# A nanobody against the Haemophilus influenzae N-acetylmannosamine-6-phosphate 2-epimerase

The surface this nanobody (VHH) covers is made mostly of loops, where aspartates and arginines lie beside exposed proline, leucine and aromatic side chains. It belongs to the putative N-acetylmannosamine-6-phosphate 2-epimerase of Haemophilus influenzae.

Target sequence: MSKLSYQEVLSQIQYGLISSCQPVDDGPMDKPEIVSAMAQASVMGGRSGLRIEGVDNLKATRPFVNVPIIGIVKRDLPDSPVRITPFLQDIEDLANAGADIIAVDGTSRPRPVDIESAVKKIHEMGCLAMADCSNLEEGLYCKALGFDIVGSTMSGYTGGAVPEEPDYQLVKDLKSAGCFVMAEGRYNTPELAKVAIEIGADCVTVGSALTRLEHIVSWFANSVKSAR

Starting nanobody: EVQLVESGGGVVQPGRSLRLSCAASGFKISSGRMHWVRQAPGKGLEWIGNIKRRGGTDYNPSLKSLVTISRDDSTNTLYLQMNSLRAEDTAIYYCARLIRIEKGDGPSYTISWGKGTLVTVSS

Here is the predicted structure of the unmutated complex.
Amino acid sequence: MSKLSYQEVLSQIQYGLISSCQPVDDGPMDKPEIVSAMAQASVMGGRSGLRIEGVDNLKATRPFVNVPIIGIVKRDLPDSPVRITPFLQDIEDLANAGADIIAVDGTSRPRPVDIESAVKKIHEMGCLAMADCSNLEEGLYCKALGFDIVGSTMSGYTGGAVPEEPDYQLVKDLKSAGCFVMAEGRYNTPELAKVAIEIGADCVTVGSALTRLEHIVSWFANSVKSAR
Amino acid sequence: EVQLVESGGGVVQPGRSLRLSCAASGFKISSGRMHWVRQAPGKGLEWIGNIKRRGGTDYNPSLKSLVTISRDDSTNTLYLQMNSLRAEDTAIYYCARLIRIEKGDGPSYTISWGKGTLVTVSS
């Protein structure tokens, strides 16, 4: 399959929905064939772009979909808070597995491989680079380094209590600064996902509300329980 | 009470192999992810790899060909096999239990560290 140009990829995702197909870790749906089915169903449901974690999951998915795929590798590192695509080999493996976009943690926190090396490697592999950021300063730094897409992904997830609402202000600030903006994090209803676009995001990613069944069931069960 | 006790360290010649052990108590070692980490003299911590609840392993790409992580659920023990040791592998080796607490959408971690075992690779 021929590789899409950078502009073709951006054009295809702009003003669209990205489905992040990441089941609960070690849960019953955490298998490549099931992740592939989630991805295919996502495409059938709204012609979504995709966000896929893990090289095996990406390999299982790529042959069955023709939409842009954002690839990541998540690693739990005892010596670093950075989880999203922390090593250069992860970038190479994702590109070879068919990612169009590779996302890395774009925060200023300690990491195994500096972020300048990461963006250079992503571009060397012919992929677009996405930075998962927590604030405006990080987003601007990553944009200056050459990241093609800046996400609000890490806002509310770098310590402390997780906010209830999406970080609307970060999306607005990144857009005003000239970034191509991926809104991500707590956009858990169709209305909230729509708001992301209305406030200026170029696209919106939704994960838990689409693909983490255990969480979705818990939300409904808790609400039902509270009626009494 | 969670306790992790590493053993098997010592002085070893370059090119040789060594197996480190980590005895766990206070929890089942198969209930979550277990990690190995090392710290060379004067350096920061370096993640070696982990073993997942179901037995799959992930490794630091720079070390992948040199190490193997395994566990024995019946003795509640984690292992690190190291091959073709070099002087730069001299370090204190720690096992760690990392528990990700997913409350709402937020990540939170609790890390239990062992005391470490020193490996010196020296002629």
């Amino acid at each position: 399959m021929s590789k899409l140009s950078y502009q073709e990829v951006l054009s295809q995702i702009q003003y669209g929905l990205i489905s992040s197909c990441q089941p609960v870790d070690d849960g019953p749906m955490d298998k490549p064939e099931i992740v592939s089915a989630m991805a295919q169903a996502s495409v059938m449901g709204g012609r979504s772009g995709l966000r896929i974690e893990g090289v095996d999951n990406l390999k299982a998915t790529r042959p069955f979909v023709n939409v842009p795929i954002i690839g990541i590798v998540k690693r739990d590192l005892p010596d670093s808070p950075v989880r999203i695509t922390p090593f250069l080999q992860d970038i190479e493996d994702l590109a070879n597995a068919g990612a169009d976009i590779i996302a890395v943690d774009g925060t200023s926190r300690p990491r195994p491989v500096d972020i300048e090396s990461a963006v250079k490697k992503i571009h060397e592999m012919g992929c677009l680079a996405m930075a998962d950021c927590s604030n405006l300063e990080e987003g601007l730094y990553c944009k200056a380094l050459g990241f093609d897409i800046v996400g609000s992904t890490m806002s509310g997830y770098t310590g402390g209590a997780v906010p209830e609402e999406p970080d609307y202000q970060l999306v607005k600030d990144l857009k005003s600064a000239g970034c191509f903006v991926m809104a991500e994090g707590r956009y858990n209803t169709p209305e909230l996902a729509k708001v992301a676009i209305e406030i200026g995001a170029d696209c919106v990613t939704v994960g838990s509300a689409l693909t983490r069944l255990e969480h979705i069931v818990s939300w409904f069960a808790n609400s039902v329980k509270s009626a009494r | 009470e969670v306790q992790l006790v590493e053993s098997g360290g010592g002085v070893v010649q370059p090119g040789r192999s060594l197996r480190l052990s980590c005895a766990a108590s206070g929890f089942k070692i198969s209930s979550g992810r277990m990690h190995w980490v090392r710290q060379a003299p004067g350096k920061g911590l370096e993640w070696i790899g982990n073993i997942k609840r179901r037995g799959g392993t992930d490794y630091n790409p720079s070390l992948k060909s040199l190490v193997t992580i395994s566990r024995d659920d019946s003795t509640n023990t984690l292992y690190l096999q190291m091959n073709s040791l070099r002087a730069e592998d001299t370090a204190i080796y720690y096992c760690a239990r990392l528990i990700r607490i997913e409350k709402g959408d937020g990540p939170s971690y609790t890390i239990s560290w062992g005391k470490g075992t020193l490996v010196t690779v020296s002629s």

Numbering runs sequentially along each chain and follows no antibody scheme. All structures and outcomes here are computed predictions, with no experiment behind them.

In the starting model, binder framework residues Val37, Trp47 and Trp113 gather around target Pro78, together with His35 of CDR1 and Leu98 and Ile111 of CDR3. Binder Arg33 and Arg100 pair with target aspartates, while the CDR3 tip rests on target Tyr157. Each variant is built on and compared with the baseline, meaning the best design so far.

## CDR2, CDR3 and the target loop around Pro78

Y59K changes a CDR2 tyrosine whose backbone hydrogen-bonds to target Arg75. The predicted effect is neutral, and the baseline stays. Lysine makes the same bond, as one would expect of a contact that does not use the side chain.

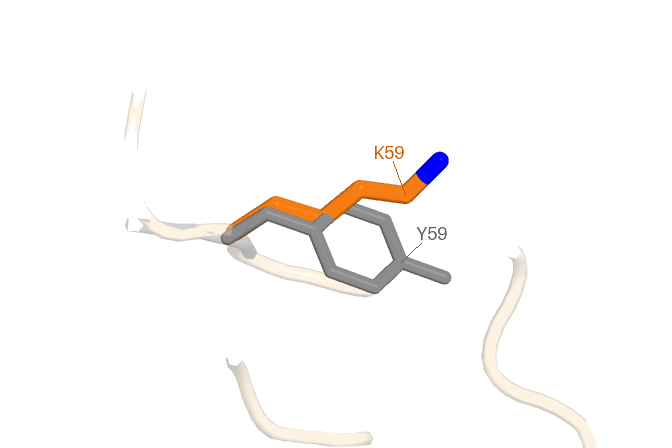
Y59K is shown with the old side chain in gray and the new one in orange; target residues, blue in the close-ups, are here too distant to be drawn. Here and below, any dashes link polar atoms that lie close in one sampled model; only those that persist from model to model count as bonds in the text.

In CDR3, Y109H replaces a tyrosine with no lasting target contact. The variant comes out level in the prediction and is set aside. His109 only grazes target Pro78. Binder Glu102 gains a salt bridge to target Arg212 while framework packing on target Phe87 is lost, so gains and losses may cancel.

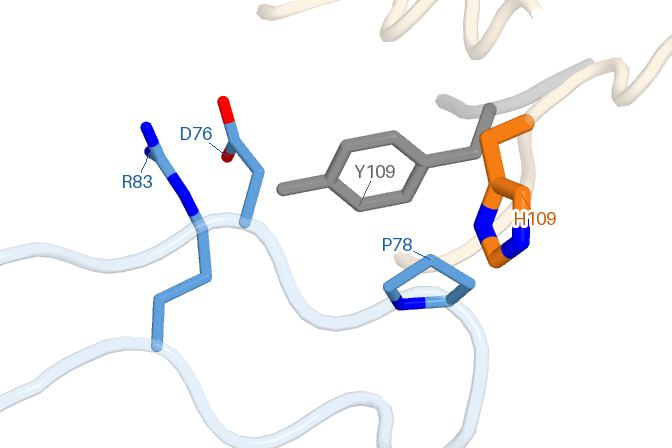
Y109H is shown with target Asp76, Pro78 and Arg83.

Leu98, at the base of CDR3, lies against target Pro78, and L98I swaps it for its isomer. This is predicted to diminish binding, so leucine stays. The model cannot place the variant on the target with confidence, which leaves no reliable contacts to explain the loss.

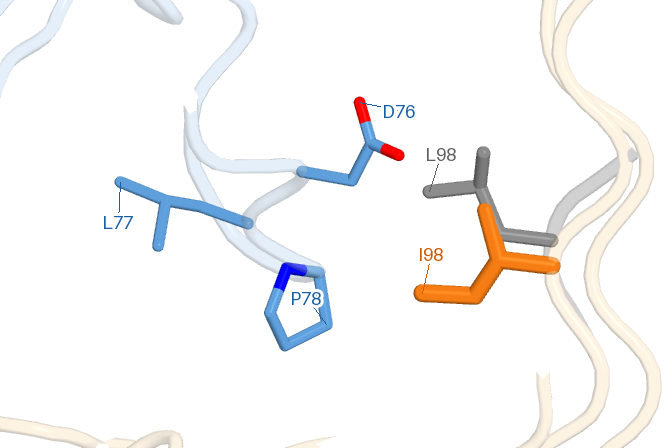
L98I is shown with target Asp76, Leu77 and Pro78.

G106Y puts an aromatic ring at the CDR3 tip, where glycine just brushes target Tyr157 and Val162. The variant comes out ahead in the prediction and becomes the baseline. Tyr106 settles against target Lys74, Ile84, Thr153, Met154 and Tyr157 and hydrogen-bonds to target Glu184. Binder Asp105 and Tyr109 also gain hydrogen bonds, to target Ser208 and Asp76 respectively. The ring probably fills space that glycine leaves empty and helps anchor the loop.

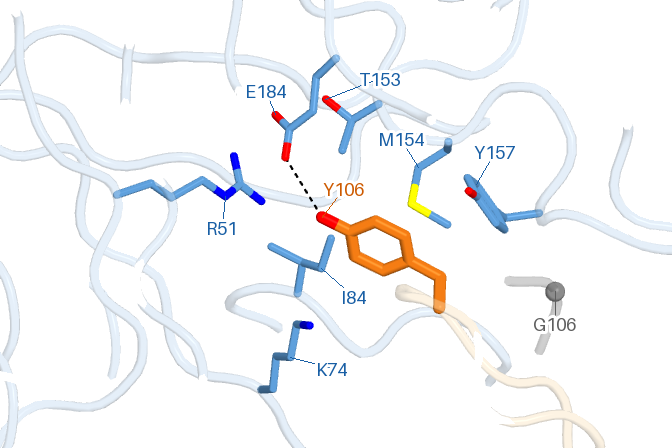
G106Y is shown with the old binder laid onto the new pose, among target residues including Lys74, Ile84, Met154, Tyr157 and Glu184.

Asp58 in CDR2 forms a salt bridge with target Arg75, and D58Y exchanges it for a neutral ring. The predicted effect is strongly negative, and aspartate is retained. No dependable bound arrangement emerges. Loss of the charge pair is a plausible cause, although the added bulk could also matter.

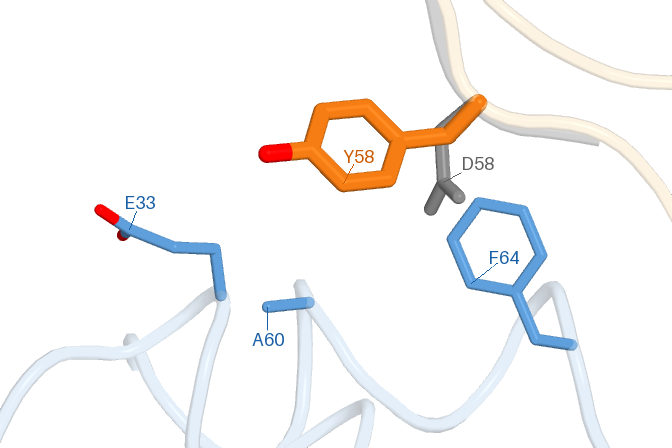
D58Y is shown with the old binder laid onto the new pose, alongside target Glu33, Ala60 and Phe64.

I111W enlarges a CDR3 side chain that rests on target Pro78. Predicted binding is essentially unchanged, so isoleucine stays. Tryptophan spreads across target Asp76, Leu77 and Pro78, but binder His35 loses its contact with that proline and binder Trp47 its backbone bond to target Asp79. The larger ring seems to gain contact at its neighbors' expense.

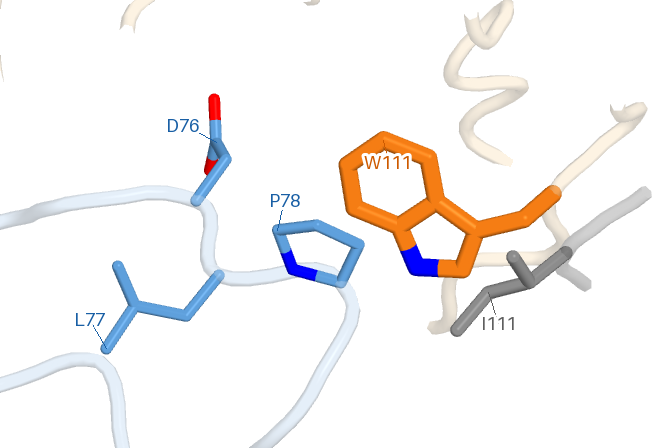
I111W is shown with target Asp76, Leu77 and Pro78.

## The CDR3 tip and its flanks

G104L adds a side chain where the binder's glycine lightly touches target Arg212 and His215. The variant comes out slightly behind in the prediction and is dropped. Leucine finds no stable partner, and binder Asp105 trades its hydrogen bond to target Ser208 for one to target Tyr157. Backbone bonds to target Arg75 and Asp79 also disappear. Glycine may allow a turn that leucine makes less comfortable.

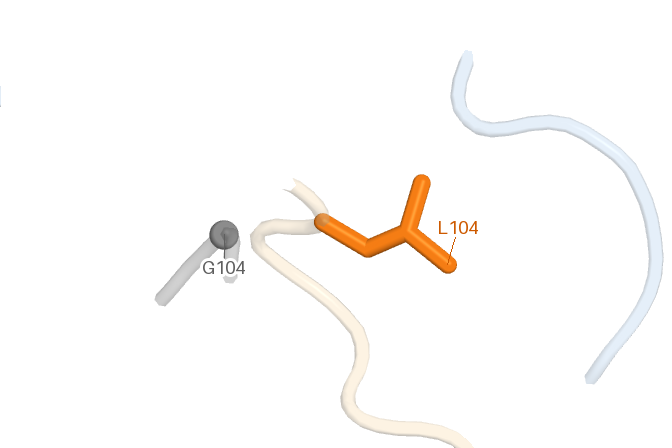
G104L is shown with no target residue near enough to draw.

Next door, K103D reverses the charge of a binder residue whose backbone hydrogen-bonds to target His215. The predicted effect is slightly positive, making G106Y+K103D the baseline. Asp103 has no persistent target contact in this model, so the contacts do not explain the gain. A better long-range charge match with target Arg212 is one possibility.

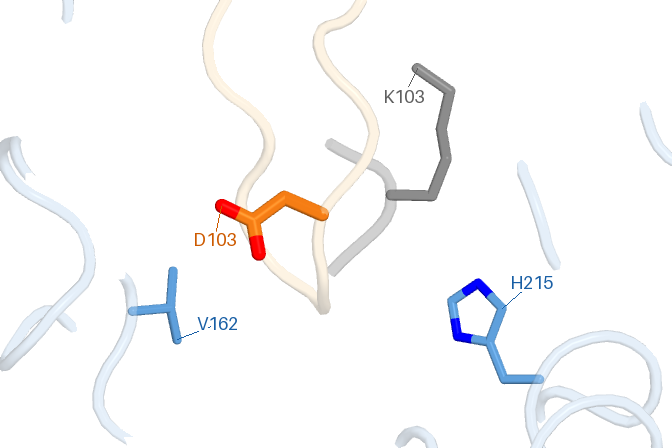
K103D is shown with target Val162 and His215.

Binder Tyr109 now lies against target Asp76 and hydrogen-bonds to it. Replacing it through Y109R makes no appreciable difference to the prediction, and tyrosine stays. Arginine bonds instead to the backbone of target Leu77 and Ser80, while salt bridges to target Asp26 and Arg212 are lost elsewhere. This looks like an even exchange of polar contacts.

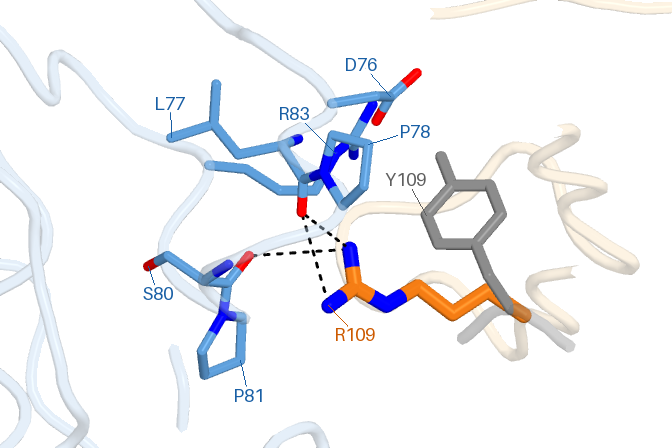
Y109R is shown with target Asp76, Leu77, Pro78, Ser80, Pro81 and Arg83.

## CDR1 and CDR2 beside the target's aspartates

H35V places a small nonpolar residue in CDR1, where histidine touches target Asp76 and Pro78. The variant is predicted neither to boost nor to diminish binding and is not kept. Valine holds only the proline contact, which may be enough here. Binder Lys52 and Arg54 gain salt bridges to target Asp25 and Asp26, as binder Arg33 loses its bridge to the latter.

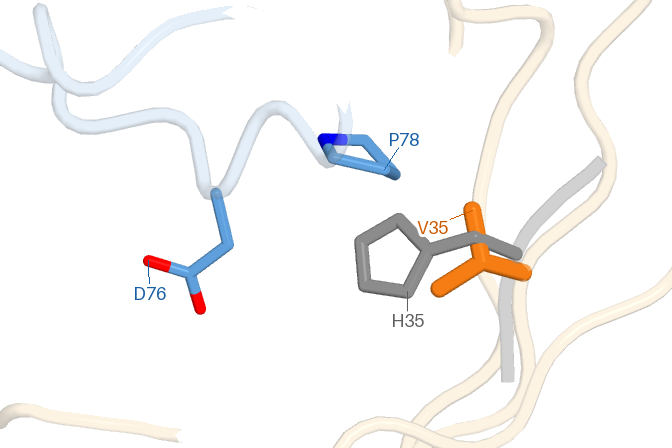
H35V is shown with target Asp76 and Pro78.

Lys52 of CDR2 makes only glancing contact with target Asp26. With K52H, the design comes out behind in the prediction, so lysine remains. Histidine touches the same aspartate just as lightly, and the contacts offer no explanation. A mostly uncharged histidine may forfeit lysine's attraction to this acidic loop.

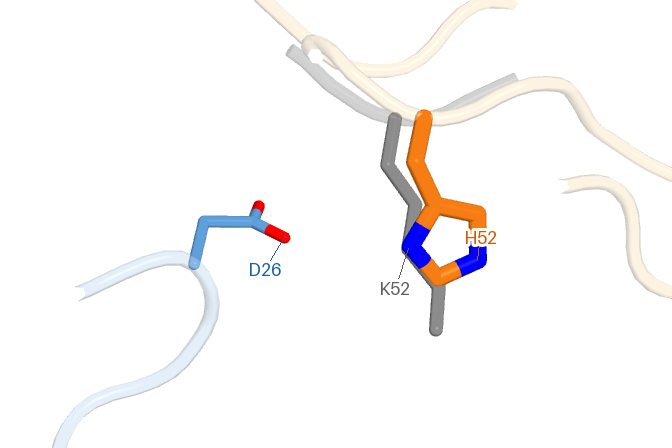
K52H is shown with target Asp26.

## The CDRs between target Tyr157 and the charged loops

Y106H puts a smaller ring at the CDR3 tip, where tyrosine contacts target Lys74, Ile84, Thr153, Met154 and Tyr157. The substitution is predicted to boost binding and enters the baseline alongside K103D. His106 keeps only target Met154 and Tyr157, and the backbone of binder Gly104 gains a hydrogen bond to target Arg212. Both rings improve on glycine in the prediction, but the compact one may let the loop sit better despite touching less.

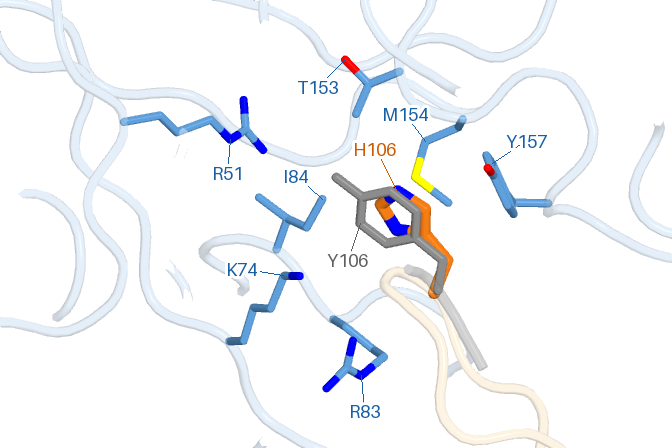
Y106H is shown among target residues including Lys74, Ile84, Thr153, Met154 and Tyr157.

L98I returns on this baseline, where binder Leu98 touches both target Asp76 and Pro78. The predicted effect is negative, and leucine is kept. This time a bound model is available, in which isoleucine reaches the proline but not the aspartate. Two setbacks in different backgrounds suggest that branching next to the backbone fits this position poorly.

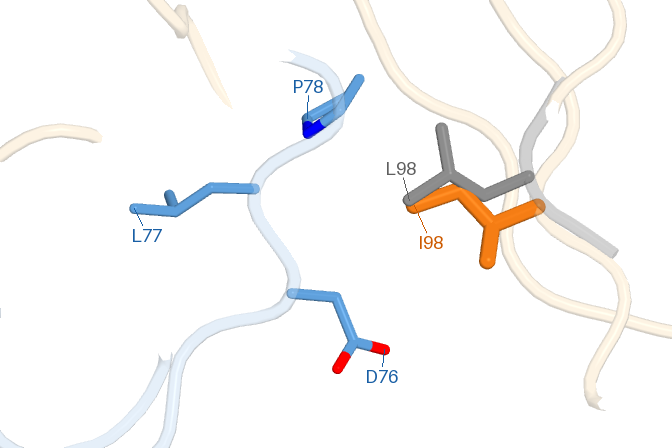
L98I is shown with target Asp76, Leu77 and Pro78.

Arg54 in CDR2 leans on target Asp26 and hydrogen-bonds to its backbone. R54Y leaves the prediction about where it is and is not carried forward. Tyrosine preserves the packing without the bond, and binder Arg100 picks up contact with target Asp25. That hydrogen bond appears dispensable.

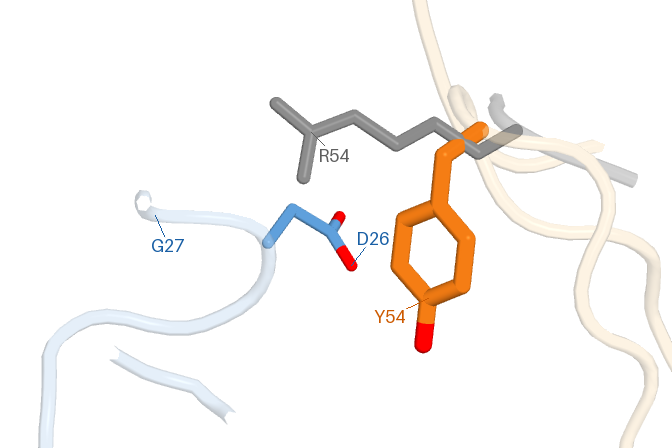
R54Y is shown with target Asp26 and Gly27.

P107G removes a CDR3 proline ring that sits against target Arg83. The variant falls behind in the prediction and is discarded. Gly107 merely skims target Tyr157, and changes spread across the interface, including loss of the salt bridge between binder Asp58 and target Arg75. Proline's restricted backbone may hold CDR3 in a useful shape.

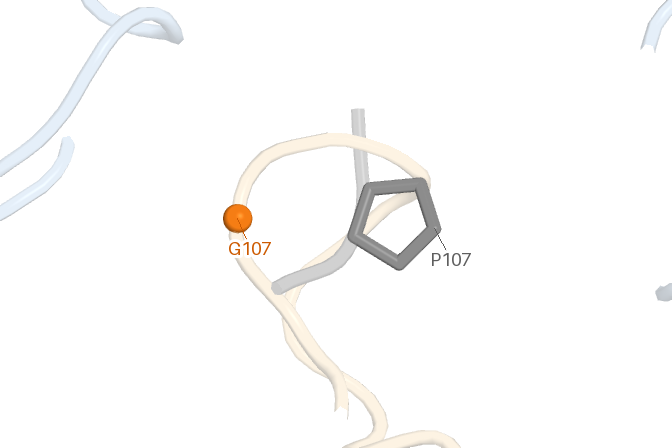
P107G is shown with the old binder laid onto the new pose and no target residue near enough to draw.

Y109R is tried on the present baseline, in which binder Tyr109 has no consistent target contact. The predicted effect is neutral, and the baseline stands. Arginine again reaches the backbone of target Leu77 and Ser80. Binder Arg53 gains a salt bridge to target Asp26, but binder Asp58 and Tyr59 lose their bonds to target Arg75, apparently another even trade.

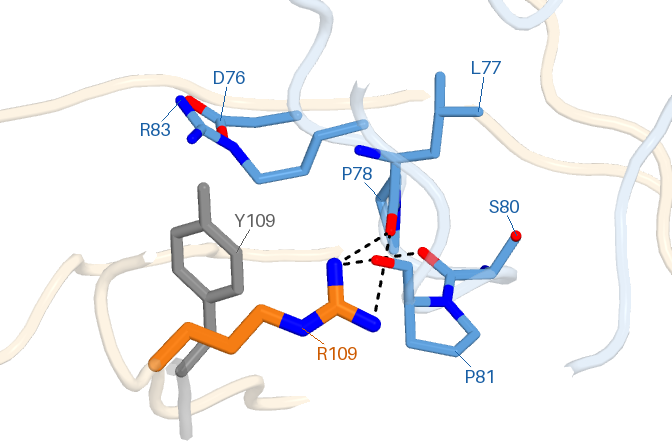
Y109R is shown with target Asp76, Leu77, Pro78, Ser80, Pro81 and Arg83.

P107Y exchanges the binder proline beside target Arg83 for a large aromatic residue. It is predicted to diminish binding, so proline stays. Tyrosine keeps that contact and adds a hydrogen bond to the backbone of target Pro81, yet binder Asp105 loses its salt bridge to target Arg212. Since both a smaller and a larger residue fall behind, the likely common cause is loss of proline's backbone constraint.

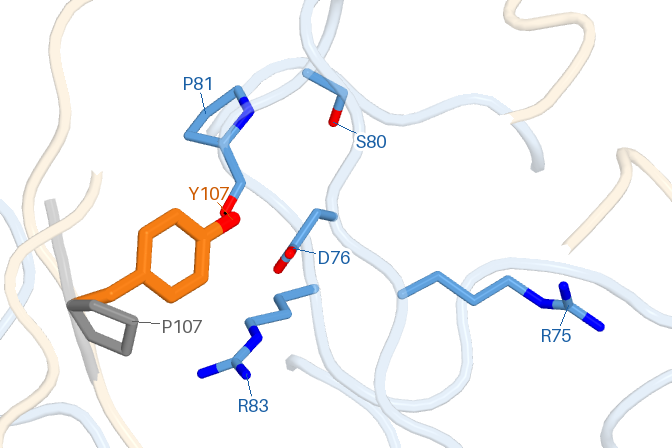
P107Y is shown with target Arg75, Asp76, Ser80, Pro81 and Arg83.

R33Q neutralizes a CDR1 arginine that forms salt bridges with target Asp25, Asp26 and Asp76. The variant comes out ahead in the prediction and becomes the baseline. Gln33 lies against target Asp76 and hydrogen-bonds to it. Elsewhere, binder Asp105 gains a salt bridge to target Lys74, and binder Leu98 leaves target Pro78. With binder Arg100 already pairing with target Asp76 and target Arg83 close by, glutamine may relieve a crowding of positive charge while still satisfying the aspartate.

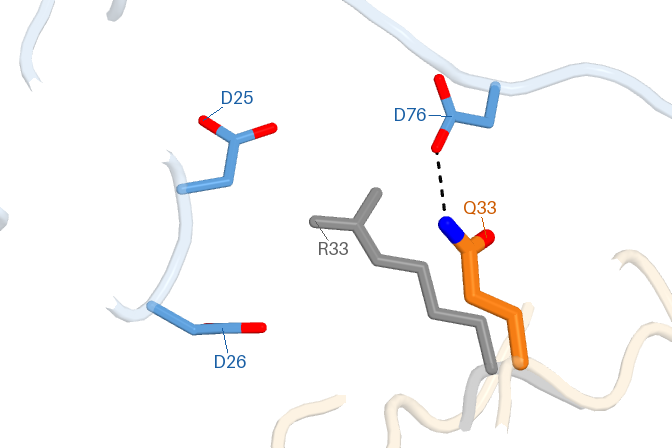
R33Q is shown with target Asp25, Asp26 and Asp76.

## The whole interface

The best design overall is R33Q+K103D+G106H, with position 106 reached by way of tyrosine. It comes out far ahead of the starting nanobody in the prediction, and its interface is modelled with confidence.

Final sequence: EVQLVESGGGVVQPGRSLRLSCAASGFKISSGQMHWVRQAPGKGLEWIGNIKRRGGTDYNPSLKSLVTISRDDSTNTLYLQMNSLRAEDTAIYYCARLIRIEDGDHPSYTISWGKGTLVTVSS

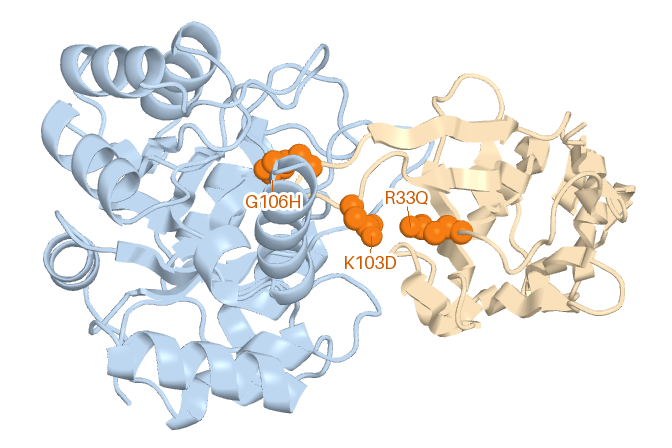
The final complex is shown with the target in pale blue, the binder in pale orange and the side chains that differ from the start as orange spheres.

The predictions favor a binder that surrounds target Pro78 with largely nonpolar side chains, here Val37, Trp47, Ile111 and Trp113, although the framework positions among these are never varied. Beside this patch they favor leucine at binder position 98, an aspartate at 58 to pair with target Arg75, and lysine over histidine at 52. At binder position 33, a neutral hydrogen-bonding glutamine is preferred to arginine, leaving binder Arg100 to pair with target Asp25 and Asp76.

At the CDR3 tip, the models prefer a ring at 106 against target Met154 and Tyr157, with histidine ahead of tyrosine. They favor proline at 107 and, by small margins, glycine at 104 and aspartate at 103. In that setting, binder Asp105 bridges target Lys74 and Arg212.

The predictions argue most strongly against tyrosine at binder position 58, and also against isoleucine at 98, histidine at 52 and giving up the proline at 107. The substitutions tried at binder positions 35, 54, 59, 109 and 111 are tolerated without predicted gain, so a new contact is best weighed against what the rest of the interface loses.